# A nanobody interface with a Shewanella phage tail assembly protein

The target is a phage tail assembly protein from an unclassified Shewanella.

Target sequence: MSKNTVITLVNPIKRGDTEIKEITLTKPTAGHLRGLKTANVVELDFDSHKKLVPRLTDLTEAEFLSLDVEDVLTIQTEVAGFFVASKLSQLA

Starting nanobody, numbered sequentially along the chain: DVQLVESGGGLVQPGGSLRLSCAASESIASIFSMAWYRQGPGEQRELVAVIIGPDRTLYADSVKGRFTISRDNAKNMVYLLMSNLRPEDTAVYYCNRFLGEPWGQGTQVTVSS

Backbone model:
Amino acid sequence: MSKNTVITLVNPIKRGDTEIKEITLTKPTAGHLRGLKTANVVELDFDSHKKLVPRLTDLTEAEFLSLDVEDVLTIQTEVAGFFVASKLSQLA
Amino acid sequence: DVQLVESGGGLVQPGGSLRLSCAASESIASIFSMAWYRQGPGEQRELVAVIIGPDRTLYADSVKGRFTISRDNAKNMVYLLMSNLRPEDTAVYYCNRFLGEPWGQGTQVTVSS
């Protein structure tokens, strides 16, 4: 089973008649990294995360770009954390 | 590029504690991921601890619960507090950004058996 991480937004955003208060972040696979460099992801390169986050969530790029920077940083840090954790656990 | 100088190593008894320091020649505030690595005799260098941003930390299973990484961006310092040290923690310890190069001289930690 895939393990998902739920991130609660400090500043919810609107989607039509509803609010997005939480996002579900899927653990990245090799397919999600297509066209991206891991080094850029772990250093929070914005263009890399702009492409990657819509692949790992149900957010569109436009929705990602509409988030307050505090919430963007939280999401970016969680995404980078998957790669750091994988490196630390190099048993596979 | 940024020069990193490790210090604080030494000889310690099993169960003892040490605090390693990493002094940067330039500001590290813009470097999101700083890390400590170690290399034991005849071994490959391995990642031990990472700090992402101001306070997100992750550790290798072998040191979890015993080691604490921290950073002080105002002082351009990264620290590794090591407690309950074991003989297998004996290594040269290196500070760097995560996946960074080049490497400094490191600081030797020896846990006597």

Every structure and effect described here is computed, and none has been confirmed by experiment.

## The CDR2 region

Should Y59M be made in the first trial, predicted recognition of the target will continue essentially unaltered. The binder's Y59, in CDR2, only grazes target L88. The methionine variant yields no reliable pose, so its contacts cannot be interpreted, and the starting sequence remains the working design.

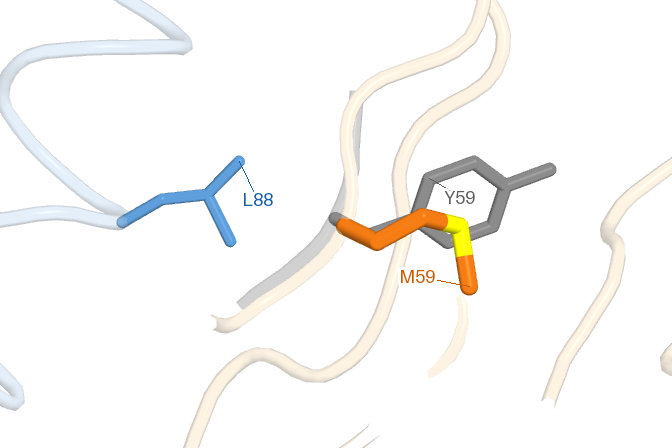
Y59M beside target L88, with the old side chain in gray, the new one in orange and target residues in blue. Each close-up shows one of several predicted models, with close polar atoms joined by dashes; the text counts only contacts that most of the models share.

With the working design as the baseline, I52G lowers predicted affinity for the target. The binder's I52, also in CDR2, rests against V84 on a target helix. Glycine has no side chain to cover that valine and makes the backbone more flexible. Either could explain the loss, although the variant's pose is too uncertain to tell. I52 stays.

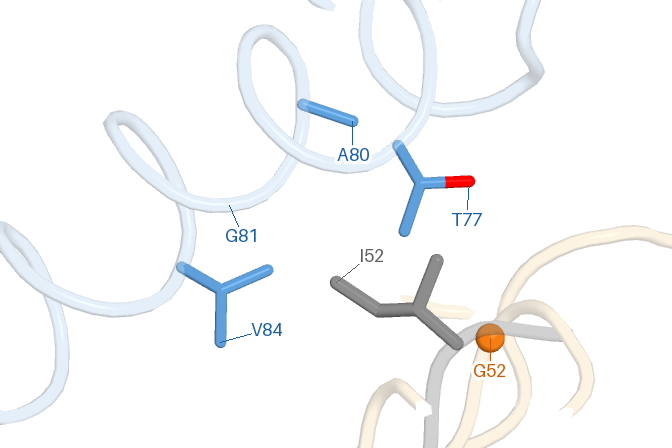
I52G with target T77, A80, G81 and V84.

## The CDR loops along the target helices

S33L, in CDR1, is computed to give much tighter binding to the target. The original serine forms a hydrogen bond to the backbone of target V42, whereas leucine packs against target A80. Elsewhere, the binder's F98 gains contact with target F83, and its I52 leaves target V84. Filling a largely nonpolar space appears to be worth more here than the serine's hydrogen bond. S33L enters the working design.

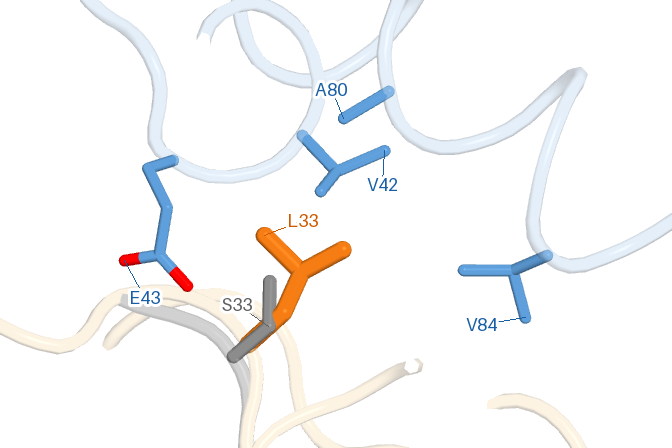
S33L with target V42, E43, A80 and V84.

Introducing L58M in CDR2 is expected to raise binding to the target. Leucine and methionine both lie against target V84 and A85, so the contacts alone do not explain the gain. The unbranched, more flexible methionine may simply fit this hydrophobic helix surface more closely. L58M is carried forward.

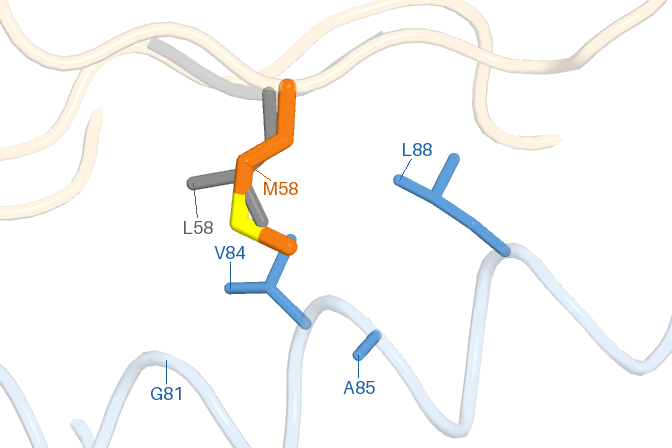
L58M with target G81, V84, A85 and L88.

In silico, F98Y should sharply lower affinity for the target. The binder's F98, in CDR3, sits among target V42, F83, V84 and K87, and tyrosine holds on to only the valines. New contacts of binder R56 with target T77, and binder M58 with target G81, do not make up for this. The added hydroxyl is probably hard to accommodate in a snug, mostly nonpolar site, and F98 is retained.

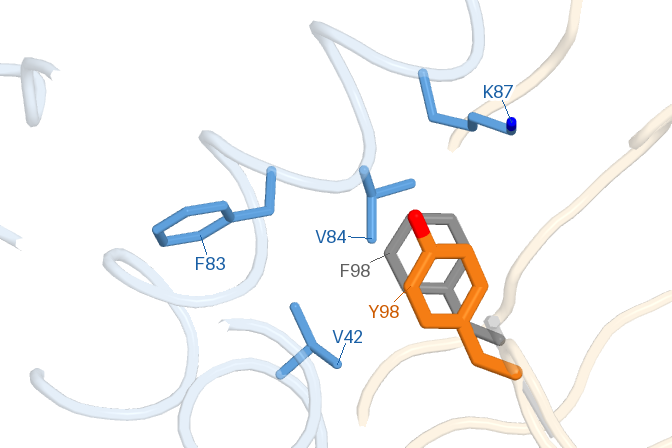
F98Y with target V42, F83, V84 and K87.

The F32L mutation in CDR1 compromises predicted affinity for the target. In the working design, the binder's F32 touches both L44, in a target loop, and target L73. Leucine reaches only L44, which suggests that the broader aromatic ring is needed to span the patch. The mutation is set aside.

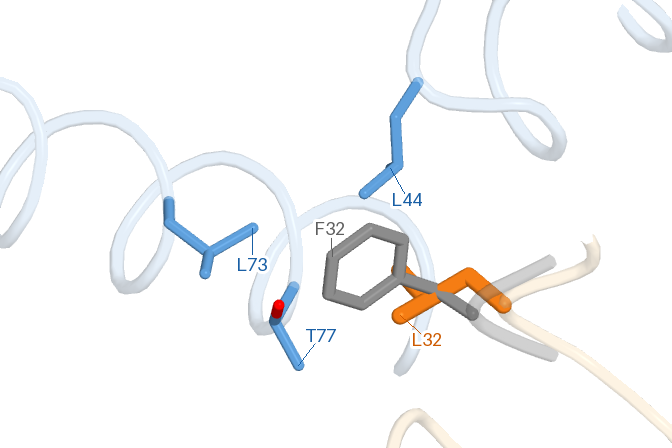
F32L with target L44, L73 and T77.

Should I52F+Y59F be made in CDR2, modelled recognition of the target will improve. The binder's I52, which by now leans on target T77, gives way to a ring lying across target A80, G81 and V84. The small alanine and glycine plausibly leave room for a flat side chain to approach the helix. Position 59 skims target L88 as before.

CDR1 adjusts as well. The binder's F32 gives up target L73, packs against E43 and T77, and forms a backbone hydrogen bond to E43, while binder L33 leaves target A80. This trial alone cannot divide the credit between the mutations, and both join the working design.

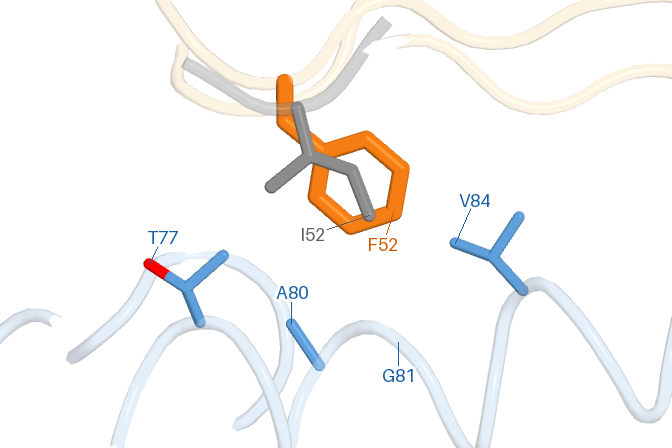
I52F with target T77, A80, G81 and V84.

## CDR1 and the edge of CDR2

Against this updated baseline, F32L greatly lowers predicted affinity for the target. The binder's F32 now engages target E43, L44 and T77, but leucine again keeps only L44. The backbone hydrogen bonds from binder positions 32 and 33 to E43 both disappear, and a new salt bridge from binder R97 to E43 does not compensate. The penalty probably exceeds the earlier one because more of the interface now depends on the ring. F32 stays.

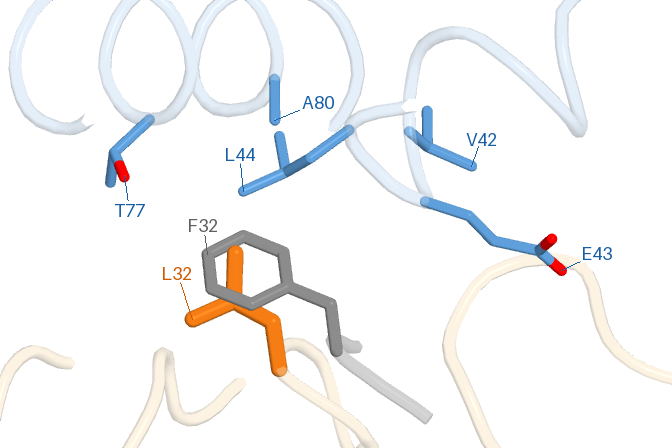
F32L with target V42, E43, L44, T77 and A80.

For F32A, the computed result is weaker binding to the target. Alanine still touches target E43 and L44, but loses T77 and the backbone hydrogen bond. The binder's L33 also loses its packing against target V42 and its hydrogen bond to E43, while binder F52 picks up target T77. This again suggests that the ring helps seat CDR1, though the contacts do not clearly explain why alanine costs less than leucine. F32A is not adopted.

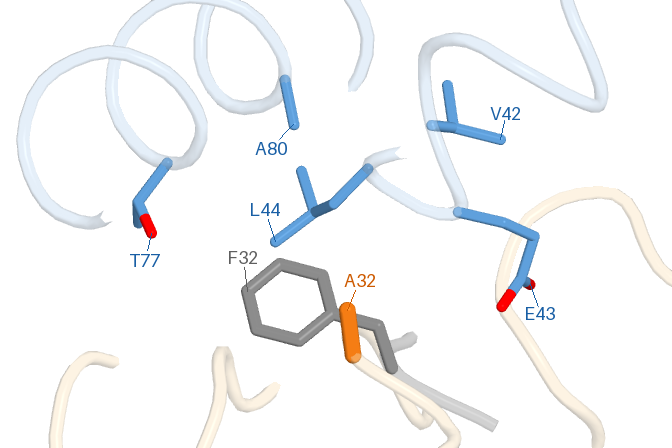
F32A with target V42, E43, L44, T77 and A80.

Introducing F59Y is predicted to leave binding to the target intact. Either ring makes only glancing contact with target L88. Because this reversion undoes one half of I52F+Y59F at no evident cost, it points to I52F as the source of that pair's gain. The working design keeps F59.

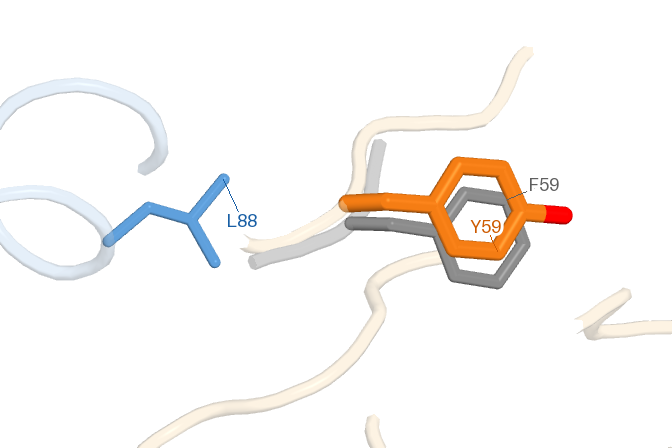
F59Y beside target L88.

In silico, L33T should lower affinity for the target. The binder's L33 packs against target V42 and makes a backbone hydrogen bond to E43. Threonine preserves that bond and adds hydrogen bonds to E43 and the V42 backbone, but gives up the packing. Meanwhile, binder F52 loses target A80 and binder M58 gains target G81. As with serine, polar contacts seem a poor substitute for leucine's nonpolar bulk, and L33 remains.

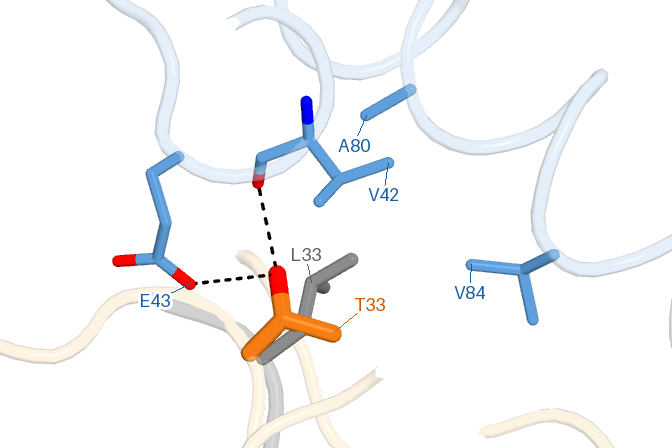
L33T with target V42, E43, A80 and V84.

## CDR3 and CDR2

The F98S mutation severely compromises predicted affinity for the target. Serine abandons the ring's contacts with target V42, F83, V84 and K87, and merely brushes E43. CDR1 is disturbed too, with binder F32 losing its hold on target E43 and binder L33 leaving V42. Fresh contacts of binder F32, F52 and L99 with target A80, T77 and V42, respectively, do not rescue the design. Taken with F98Y, this suggests a site that needs filling with a wholly nonpolar side chain. F98 is kept.

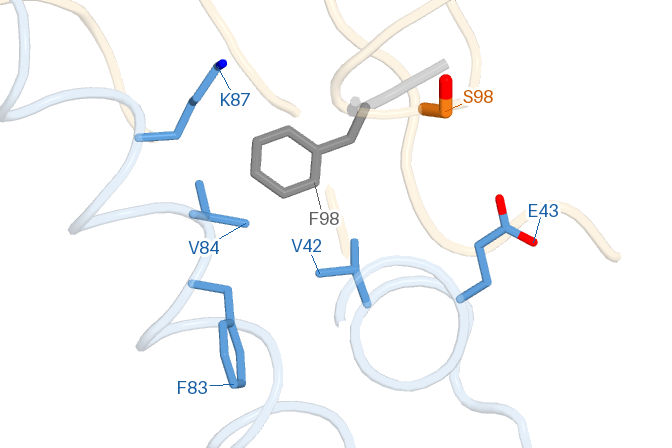
F98S with target V42, E43, F83, V84 and K87.

Should F52L+G53P be made in CDR2, predicted recognition of the target will stay about the same. Leucine contacts target T77 in place of A80, G81 and V84, and proline reaches target L73, where glycine had no stable partner. The binder's F32 loses target E43 and T77, while binder L33 regains target A80 and binder R97 forms a salt bridge with E43. Gains and losses may cancel, but neither mutation can be judged separately. The working design is unchanged.

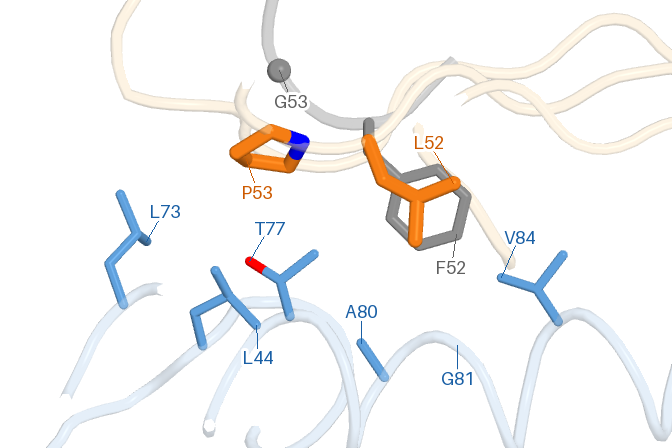
F52L+G53P with target L44, L73, T77, A80, G81 and V84.

Relative to the working design, F59V keeps predicted affinity for the target near baseline. Valine, like phenylalanine, sits at the fringe of target L88, so the aromatic ring seems to contribute little. The mutation is not carried forward.

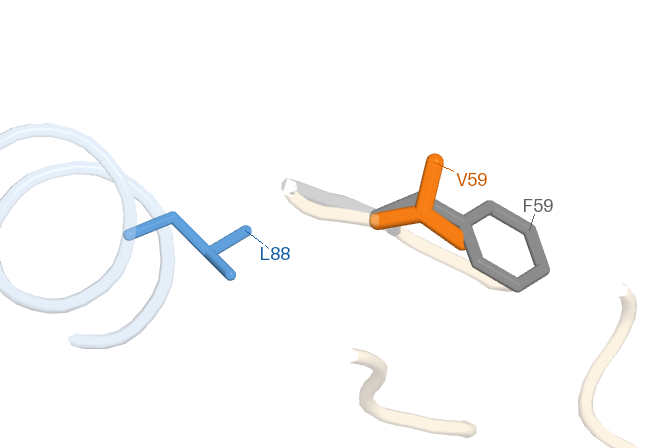
F59V beside target L88.

Computed binding to the target is essentially unaltered by L99T, in CDR3. The binder's L99 only lightly touches target T38 and K87. Threonine instead packs against target A39, and binder Y37 gains a hydrogen bond to K87. These new contacts bring no clear benefit, perhaps because they lie at the rim of the interface, and L99 stays.

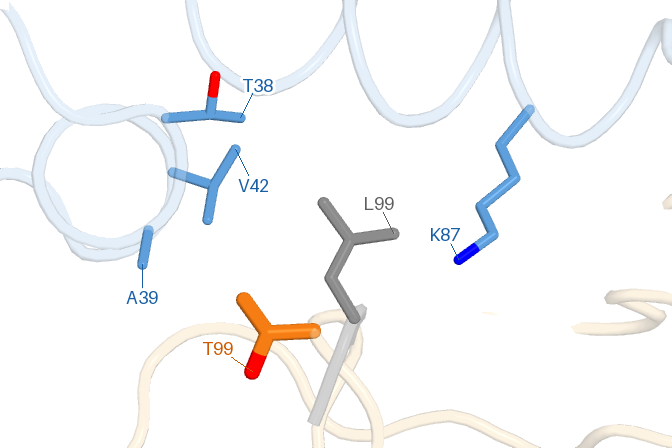
L99T with target T38, A39, V42 and K87.

Introducing F59L is expected to leave binding to the target much as it is. Leucine makes the same marginal contact with target L88 as phenylalanine, consistent with a position largely outside the interface. F59 is retained.

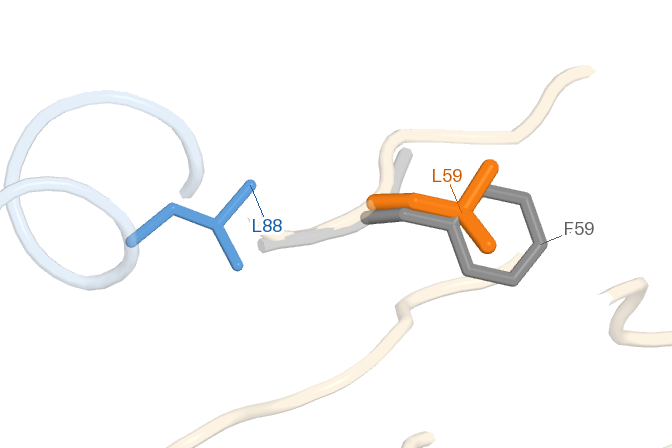
F59L beside target L88.

## What the target asks of a binder

The best design overall carries S33L+I52F+L58M+Y59F. It is predicted to bind far better than the starting nanobody, with a confidently modelled interface.

Final sequence: DVQLVESGGGLVQPGGSLRLSCAASESIASIFLMAWYRQGPGEQRELVAVIFGPDRTMFADSVKGRFTISRDNAKNMVYLLMSNLRPEDTAVYYCNRFLGEPWGQGTQVTVSS

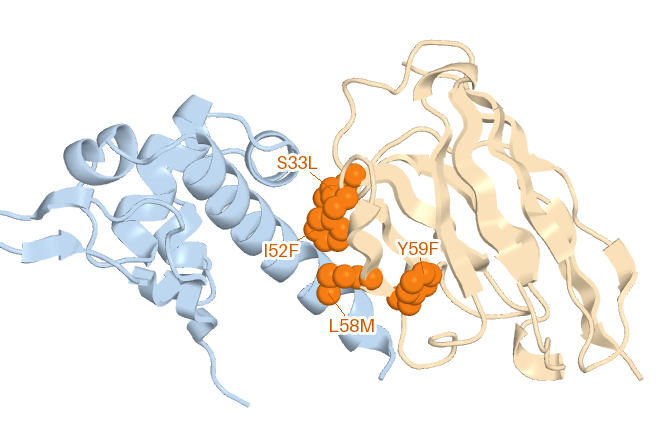
The whole final complex, with the target in pale blue, the binder in pale orange and side chains that differ from the start as orange spheres.

The predictions favor nonpolar coverage of the target's helical surface around V42 and from A80 to L88. Phenylalanine is preferred at binder position 98, among target V42, F83, V84 and K87, and at position 32, against target E43, L44 and T77. Leucine suits position 33 beside target V42, where the binder's backbone supplies the hydrogen bonding to E43.

In CDR2, the models favor phenylalanine at position 52, over target A80, G81 and V84, although leucine paired with P53 fares comparably. They prefer methionine to leucine at position 58, against target V84, A85 and L88. Binder L47 packs against target K87 and L88, binder V50 meets V84, and binder R56 touches T77 and forms a salt bridge with E78, but alternatives at these positions are untested.

Position 59 tolerates every residue tried, and position 99 accepts threonine. The predictions disfavor glycine at 52, smaller aliphatic side chains at 32, and hydroxyl-bearing side chains at 33 or 98, even where these offer extra hydrogen bonds.